Target, the CRISPR-associated exonuclease Cas4 from Francisella: MNMDIFDNDLSIPVNLIRQWCFCPRIVYYQELLAIKPNKPLWVAQGEEFHKKVEQLEKRRSFSRYGLENAIRHFNLSIKSQKYKLHGIVDWVIETDTNVYVVEYKTNPNPNSLGHKLQIAAYALLVQEYFAKPCKTTFLTSDKKSYEIKITDELINKLIKTISDILSTLDSGNKPDSSASDHQCIQCEYYNFCNDR

Starting antibody Fv: VH: EVQLVESGGGLVQPGGSLRLSCAASGFTSKYYEDNWVRQAPGKGLEWVANIDSLTGFKYYVDSVRGRFTISRDNAKNSLYLQMNSLRAEDTAVYYCARTEYKEFGFVYDGLDYWGQGTLVTVSS VL: DIQMTQSPSTLSASVGDRVTITCRASQSIKLFLAWYQQKPRKAPKLLIYKANTLQSGVPSRFSGSGSGTEFTLTISSLQPDDFATYYCQQSYYTSWTFGGGTKVEIK

Structure prediction before any mutation:
């Protein structure tokens, strides 16, 4: 598709980034075929975890992240026309000179490309929103916090991923699966993907 | 010294096509956005199109979408505007302009650099 | 699309006058507003970006203020070189909309 004809207001939700990294076919089934499978138990548990973390984080000091004199923002809804993204950023820590994203996961994996790209997408949104640099982010759970640096290489991968998603949504073609056999068994679209 | 130089303007009939070029020299930043901005005779400035060096995403004012195409050739360090299906209201001086930024996501510091413009006249 | 309304459209002033030009956005553009000066038959010149940051090489008699939807450009003591047309431009939304311009003329 020639993206030149897209409305300037076109954007995709940040959650599609991580879903695409798991398997592009999830995006195809969800967005093009509008298939809404039953919510698995782990999705419901993740939603409860986010609510619990919200209450805990409202009470925590900034010392967990090594930051002082910072302002906490919660559930910021941001749209970027420049990067064709929109999302709700759960936690932002704002200092006089910088902003930081804290992304909570039940099982954080700092080596997961999907997690890194998702948090880099949030970094772009908050950097634009606050007009302050967002070079350091945190991928965290109750037990651990991992620092994720937002590098040029990570941003280049993010931009390519956004472009690939937009191209798929425009063309309507079924993309190849990128998931392993193990990942497919865990996929909420397992019963719809009949060539795996 | 940094410089933007437009070329390719001229007289064209309605429905015709024209390609504008903008040669960039002396720039060292890898983060920039290139723009076309036009000004009809006796009128104000109108942004026309944008291309981002990082994303490659292209944006157009509604009145030119589907008719104009912005592009870059990095090997020639050149910006282009392909204008098709030209109309009388496209008559203007066309400027190329650049904004540079030092890091990703710090865009929109204003258009730092401008060419001197090239005149496009669409008339029978 | 975001609409940028600039006022006044024409302003008569004398050397030494304090001049104020206003720009209104149809919705919040935060701090993402720039001011340009344009002289006849010349390309525009950036004066101010991010609402209140003076571009390098621009005289300190120029200043900008505002955020959200209301912005001003002020020339504290008008000089002969300042008779020109001034434009605001928003850069928060991808349309990068310019205001209609303010021509500052000699009284």
């Amino acid at each position: 598709m020639n993206m030149d004809i897209f409305d300037n207001d076109l954007s995709i939700p940040v959650n599609l980034i991580r879903q695409w990294c798991f398997c592009p076919r999830i995006v195809y089934y969800q967005e093009l075929l509008a298939i809404k499978p039953n919510k698995p138990l782990w999705v419901a548990q993740g939603e409860e975890f986010h609510k619990k973390v919200e209450q805990l984080e409202k009470r925590r000091s900034f010392s967990r992240y090594g930051l002082e004199n910072a302002i906490r923002h919660f559930n910021l809804s941001i749209k970027s026309q420049k990067y064709k993204l929109h999302g709700i950023v759960d936690w932002v820590i704002e200092t006089d000179t910088n902003v930081y994203v804290v992304e909570y996961k039940t099982n954080p994996n700092p080596n997961s490309l999907g997690h890194k790209l998702q948090i880099a997408a949030y970094a772009l949104l908050v950097q634009e929103y606050f007009a302050k640099p967002c070079k350091t982010t945190f991928l965290t759970s109750d037990k651990k916090s991992y620092e994720i640096k937002i590098t040029d290489e990570l941003i280049n991968k993010l931009i390519k991923t956004i472009s690939d998603i937009l191209s798929t949504l425009d063309s309507g073609n079924k993309p190849d699966s990128s998931a392993s056999d193990h990942q497919c068994i865990q996929c909420e679209y397992y019963n719809f993907c009949n060539d795996r | 010294e940094v410089q933007l130089v437009e070329s390719g303007g001229g007289l064209v009939q309605p429905g015709g096509s024209l390609r504008l070029s903008c040669a960039a020299s002396g720039f060292t930043s890898k983060y920039y956005e290139d723009n076309w901005v036009r000004q009809a005779p006796g009128k104000g400035l109108e942004w026309v199109a944008n291309i981002d060096s990082l994303t490659g995403f292209k944006y157009y004012v509604d009145s030119v979408r589907g008719r104009f195409t912005i592009s870059r050739d990095n090997a020639k360090n050149s910006l282009y505007l392909q204008m098709n299906s030209l109309r009388a209201e496209d008559t203007a001086v066309y400027y190329c302009a650049r904004t540079e930024y030092k890091e990703f996501g710090f865009v929109y510091d204003g258009l730092d650099y401008w060419g001197q413009g090239t005149l496009v006249t669409v008339s029978s | 699309d975001i609409q940028m309304t600039q006022s006044p459209s024409t302003l008569s002033a004398s050397v030494g006058d304090r001049v104020t030009i206003t720009c209104r956005a149809s919705q919040s553009i935060k701090l993402f507003l720039a001011w340009y000066q344009q002289k006849p038959r010349k390309a525009p010149k950036l004066l101010i970006y991010k609402a209140n940051t003076l571009q390098s090489g621009v005289p300190s008699r120029f200043s900008g203020s505002g955020s959200g939807t209301e912005f001003t450009l002020t020339i504290s003591s008008l000089q002969p070189d300042d008779f020109a047309t001034y434009y605001c431009q928003q850069s928060y939304y991808t349309s990068w909309t310019f205001g209609g311009g303010t021509k500052v003329e000699i009284k």

The site on Cas4 spans two helical stretches, Leu124 to Phe130 and Asp152 to Leu166, plus strand residue Lys84 and loops bearing Asn8, Gln81 to Tyr83, Ala131 and Lys135. Antibody residues are marked HC (heavy chain) or LC (light chain) and numbered sequentially along each chain; unmarked residues belong to Cas4. All structures and outcomes here are a model's predictions, unverified by experiment. Each candidate is built on, and compared with, the best design so far, called the reference.

## LC Y93S

LC Tyr93, in CDR-L3, only grazes Gln81. What happens with a small serine there?

Result: The candidate comes out behind in the prediction. Serine still grazes Gln81, and LC Thr94 and LC Ser95 gain hydrogen bonds to Asn8, so the contacts do not explain the setback.

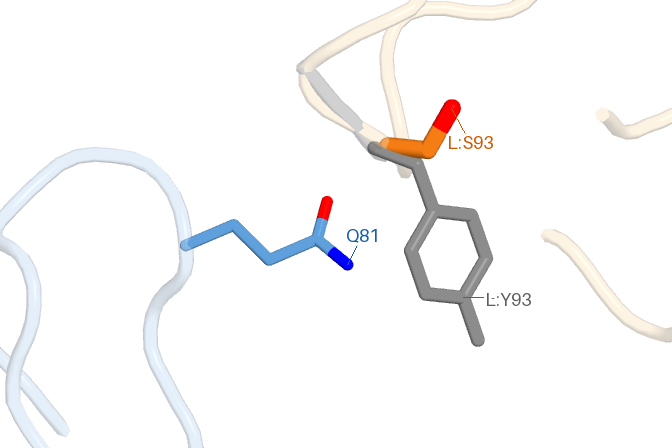
LC Y93S beside Gln81, with the old side chain gray, the new one orange and target residues blue. These views use one predicted model apiece and draw its polar contacts as dashes; the text goes by what most predictions agree on, which may be fewer bonds.

## HC F57N

HC Phe57, in CDR-H2, lies against Tyr83, Lys84 and Ile162. How does polar asparagine fare?

Result: The replacement is predicted to be very harmful, and the model finds no reliable binding position. Asparagine probably cannot cover this largely nonpolar surface.

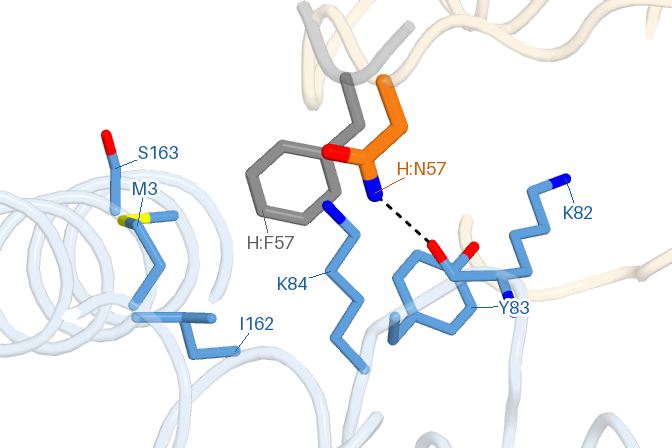
HC F57N with Tyr83, Lys84 and Ile162.

## HC F104I / LC K30N

HC Phe104, in CDR-H3, contacts Leu124, Ile150 and Ile155, and its backbone hydrogen-bonds to Gln127. LC Lys30, in CDR-L1, rests on Tyr129 and bonds to its backbone. What do isoleucine and asparagine do in their places?

Result: The pair comes out ahead in the prediction and becomes the reference. Both hydrogen bonds persist, HC Ile104 sits against Asp152 and Ile155, and LC Asn30 no longer rests on Tyr129. The shorter side chains may fit more easily, but neither can be credited alone.

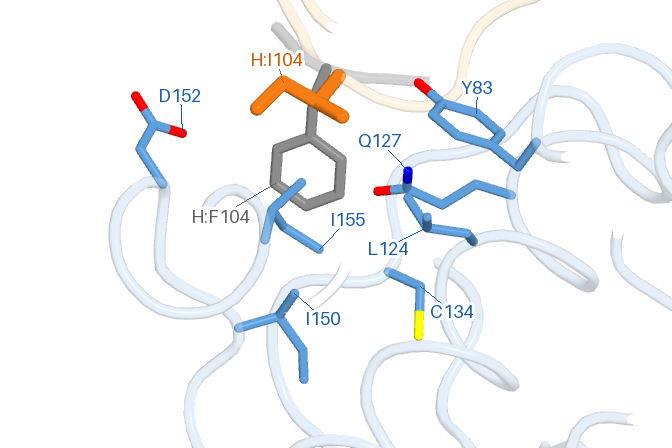
HC F104I with Leu124, Gln127, Ile150, Asp152 and Ile155.

## HC E33D/I104K

HC Glu33, in CDR-H1, forms a salt bridge with Lys82, while HC Ile104 touches Asp152 and Ile155 and bonds to Gln127. What follows from shortening the acid and introducing a lysine?

Result: This candidate falls far behind in the prediction. HC Asp33 keeps the salt bridge. HC Lys104 keeps both packing partners but trades the Gln127 bond for one to Asn156. A charge beside Ile155 may be costly, though either replacement could be responsible.

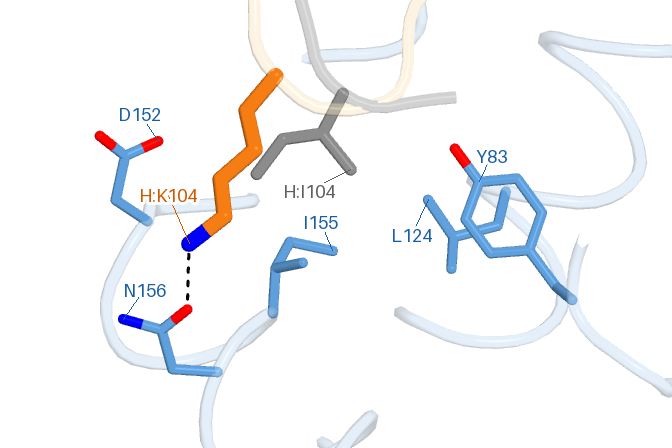
HC I104K with Asp152, Ile155 and Asn156.

## HC V107I

HC Val107, in CDR-H3, leans on Glu128. Does one more carbon matter?

Result: The replacement is predicted to be harmless. Isoleucine also reaches Lys82, apparently to little effect, and the reference stands.

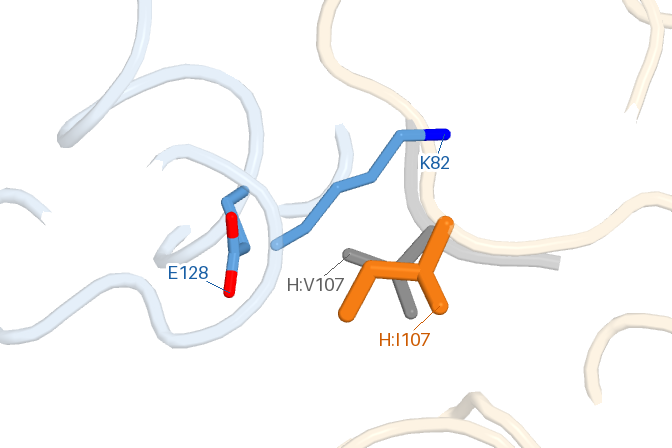
HC V107I with Lys82 and Glu128.

## HC F57V

In the current reference, HC Phe57 covers Tyr83, Lys84, Ile162 and Leu166. What about valine, which is hydrophobic but small?

Result: The prediction puts it far behind, with no dependable placement on Cas4. Together with the asparagine result, this suggests that size matters here.

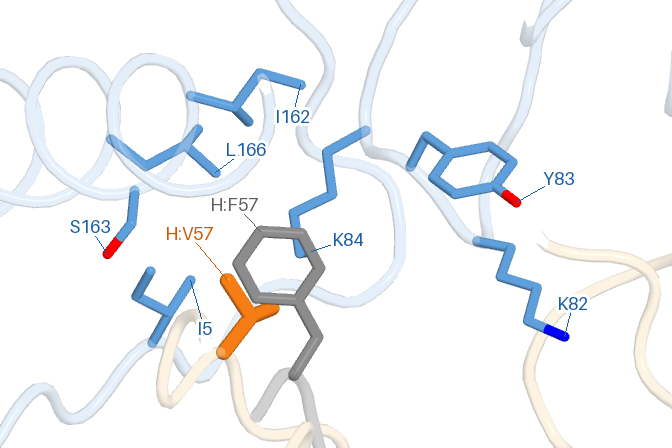
HC F57V with Tyr83, Lys84, Ile162 and Leu166.

## HC F106R

HC Phe106 lies along Ala131, Lys132 and Pro133. How does arginine compare?

Result: The two come out level in the prediction, so phenylalanine stays. Arginine merely brushes Gln127 and Ala131, implying that the ring's packing contributes little.

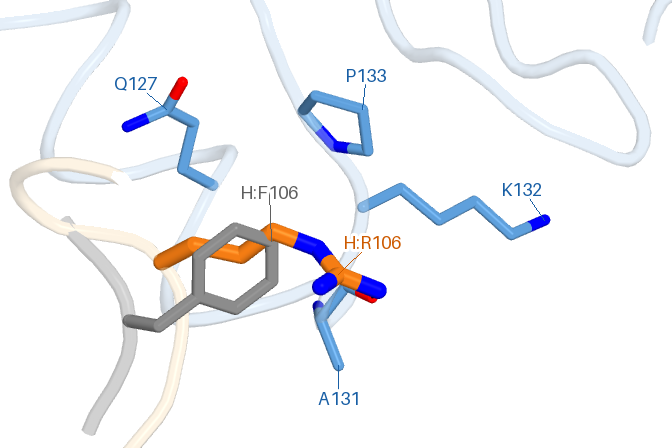
HC F106R with Gln127, Ala131, Lys132 and Pro133.

## HC V107I / LC F32Y

HC Val107 touches Glu128, and LC Phe32, in CDR-L1, touches Ala131. What happens when isoleucine is paired with a hydroxyl on that ring?

Result: The combination is predicted to be helpful, and both replacements are carried forward. HC Ile107 stays on Glu128. LC Tyr32 packs against Glu128 and Ala131 and hydrogen-bonds to the Glu128 backbone. Since HC V107I alone was neutral, the tyrosine probably supplies the gain.

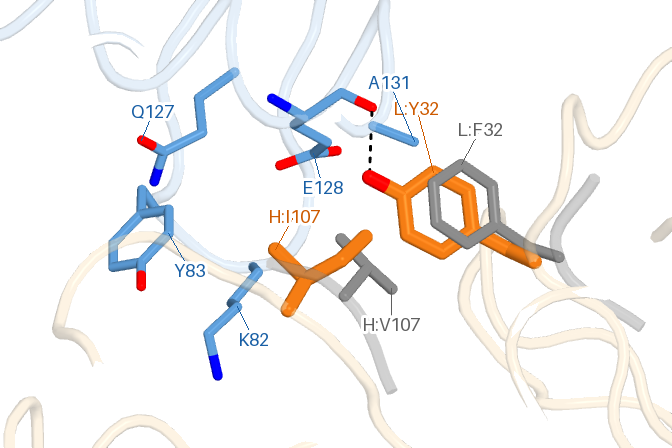
LC F32Y and HC V107I with Lys82, Glu128 and Ala131.

## LC T94F

LC Thr94 sits against Asn8 and Gln81, hydrogen-bonding to Gln81 through both side chain and backbone. What does phenylalanine do here?

Result: It comes out ahead in the prediction and joins the reference. The packing partners and backbone bond remain, while the side-chain bond goes, as does one from HC Arg65 to Asn8. The ring's broader surface may outweigh those losses.

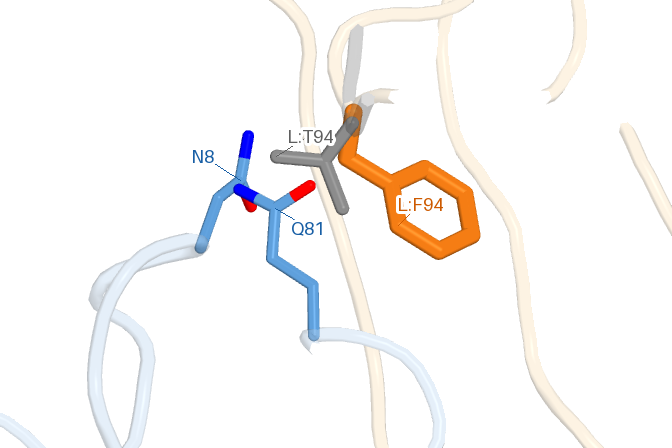
LC T94F with Asn8 and Gln81.

## LC Y92R

LC Tyr92 rests against Glu128. What is the effect of placing arginine beside this acid?

Result: The replacement is predicted to be harmless and is not kept. Arginine retains the contact and adds a salt bridge, whose benefit may be offset by the cost of shedding water.

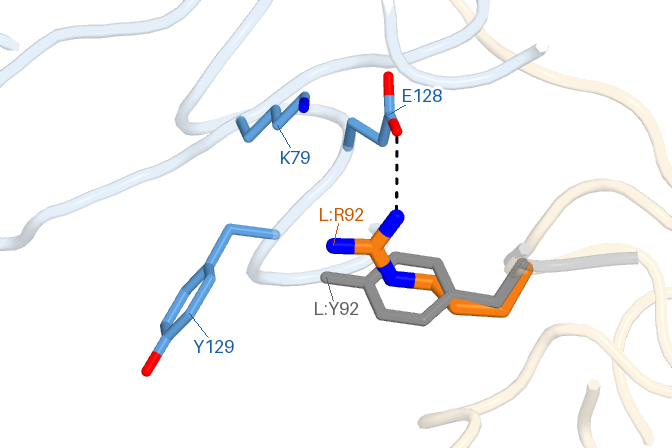
LC Y92R with Glu128 and Tyr129.

## HC D52L / LC L31K

HC Asp52 forms a salt bridge with Lys82, and LC Leu31 contacts Ala131. What if the first turns nonpolar and the second charged?

Result: The pair is predicted to be harmful. HC Leu52 touches Lys82 without balancing its charge, and LC Lys31 makes no lasting contact. Either loss could account for the outcome.

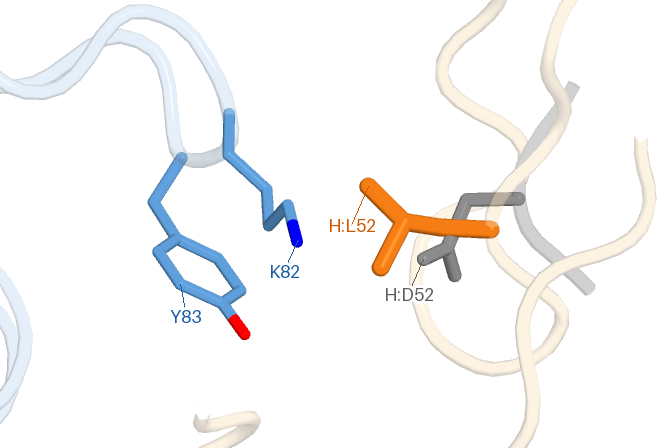
HC D52L with Lys82 and Tyr83.

## HC I104K

HC Ile104 sits against Asp152 and Ile155. How does lysine fare on its own?

Result: It comes out behind in the prediction. Lysine only skims Gln127, and nearby HC Ile107 loses Lys82 and Glu128. Both lysine candidates suggest that this spot prefers a nonpolar side chain, despite the neighboring acid.

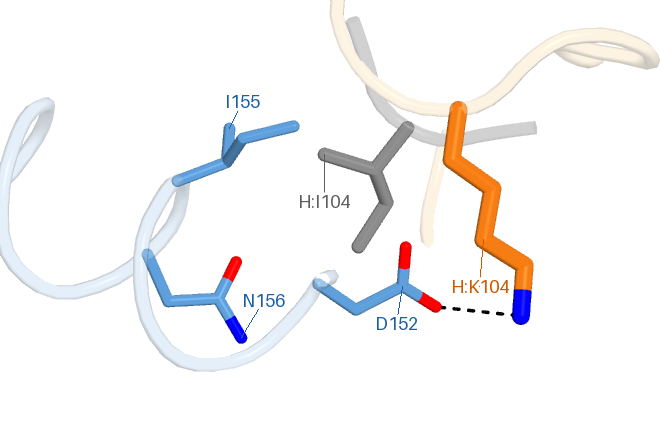
HC I104K with Asp152, Ile155 and Asn156.

## HC G105Y/F106R

The backbone of HC Gly105 hydrogen-bonds to Gln127, which HC Phe106 now also touches. What do tyrosine and arginine change?

Result: The candidate draws level in the prediction, leaving the reference in place. HC Tyr105 spreads over Gln127, Lys135, Ile150 and Ile155, while HC Arg106 makes only glancing contact. The backbone bond, the HC Asp52 salt bridge and the HC Ile107 contacts with Lys82 and Glu128 disappear, perhaps cancelling the new packing.

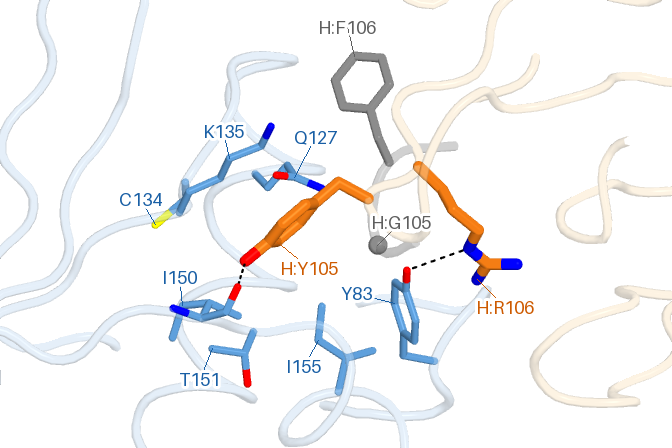
HC G105Y/F106R with Tyr83, Gln127, Lys135, Ile150 and Ile155.

## HC G105Y / LC Y92R

HC Gly105 bonds to Gln127, and LC Tyr92 rests on Glu128. How do tyrosine and arginine combine at these positions?

Result: The predicted effect is neutral, and neither is kept. HC Tyr105 contacts Leu124, Gln127, Ile150 and Ile155, with backbone bonds to Tyr83 and Gln127. LC Arg92 forms a salt bridge with Glu128, but HC Ile107 lets go of that residue, so the gains may come at a neighbor's expense.

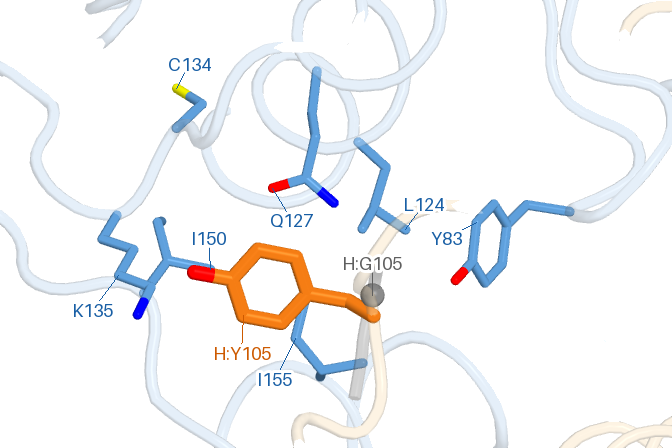
HC G105Y with Tyr83, Leu124, Gln127, Ile150 and Ile155.

## HC E103D/G105F

HC Glu103 forms a salt bridge with Lys135, and HC Gly105 bonds to Gln127. What comes of a shorter acid and an added ring?

Result: The pair is predicted to be harmless and is not adopted. HC Asp103 loses its partner, while HC Phe105 lies against Pro133, Cys134, Lys135 and Ile150. The Gln127 bond passes to HC Ile104, and HC Phe106 and HC Ile107 lose contacts. The loop seems to exchange one fit for another.

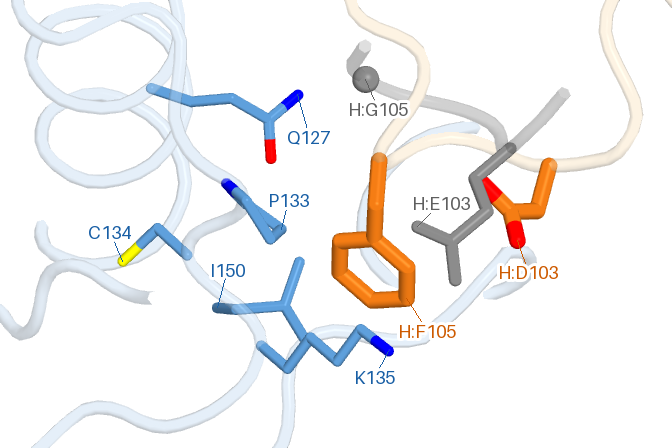
HC E103D/G105F with Gln127, Pro133, Cys134, Lys135 and Ile150, the old binder laid onto the new pose.

## HC F57L

HC Phe57 still spans Tyr83, Lys84, Ile162 and Leu166. How does leucine, larger than valine, compare?

Result: The replacement is predicted to be very harmful. Leucine holds only Lys84, and a new salt bridge from HC Lys58 to Asp4 does not compensate. All three substitutes suggest that this patch needs the reach of a broad, flat ring.

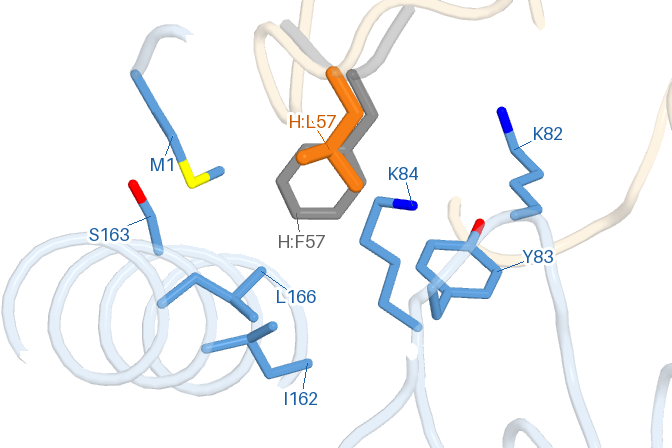
HC F57L with Tyr83, Lys84, Ile162 and Leu166.

## LC S91L

LC Ser91 has no consistent contact with Cas4. Does leucine make a difference?

Result: The candidate comes out even in the prediction, probably because leucine does not engage the target either. Serine stays.

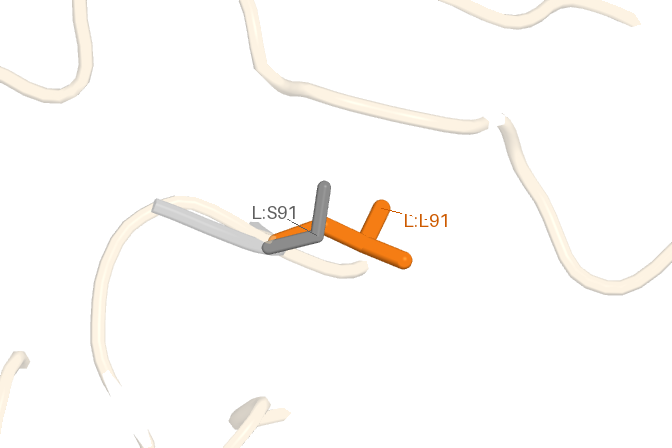
LC S91L, with no target residue close enough to be drawn.

## What Cas4 asks of a binder

The best design carries HC F104I/V107I and LC K30N/F32Y/T94F. It comes out far ahead of the start in the prediction, with a confidently modelled interface.

Final sequence: VH: EVQLVESGGGLVQPGGSLRLSCAASGFTSKYYEDNWVRQAPGKGLEWVANIDSLTGFKYYVDSVRGRFTISRDNAKNSLYLQMNSLRAEDTAVYYCARTEYKEIGFIYDGLDYWGQGTLVTVSS VL: DIQMTQSPSTLSASVGDRVTITCRASQSINLYLAWYQQKPRKAPKLLIYKANTLQSGVPSRFSGSGSGTEFTLTISSLQPDDFATYYCQQSYYFSWTFGGGTKVEIK

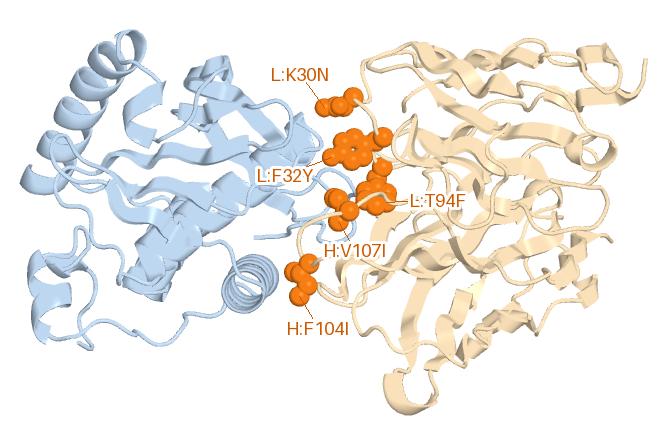
The final complex, with the target pale blue, the binder pale orange and side chains that differ from the start as orange spheres.

Above all, the predictions favor phenylalanine at HC 57, covering Tyr83, Lys84, Ile162 and Leu166. They also favor a nonpolar residue at HC 104 beside Ile155, tyrosine at LC 32 to reach the Glu128 backbone, and phenylalanine at LC 94 against Asn8 and Gln81. HC Glu33 and HC Asp52 pair with Lys82 and seem worth keeping, though neither was changed alone.

The predictions discourage smaller side chains at HC 57, lysine at HC 104 and serine at LC 93. HC 105, HC 106, LC 91 and LC 92 tolerate the replacements tried, but added rings at HC 105 and a salt bridge from LC 92 bring no predicted gain.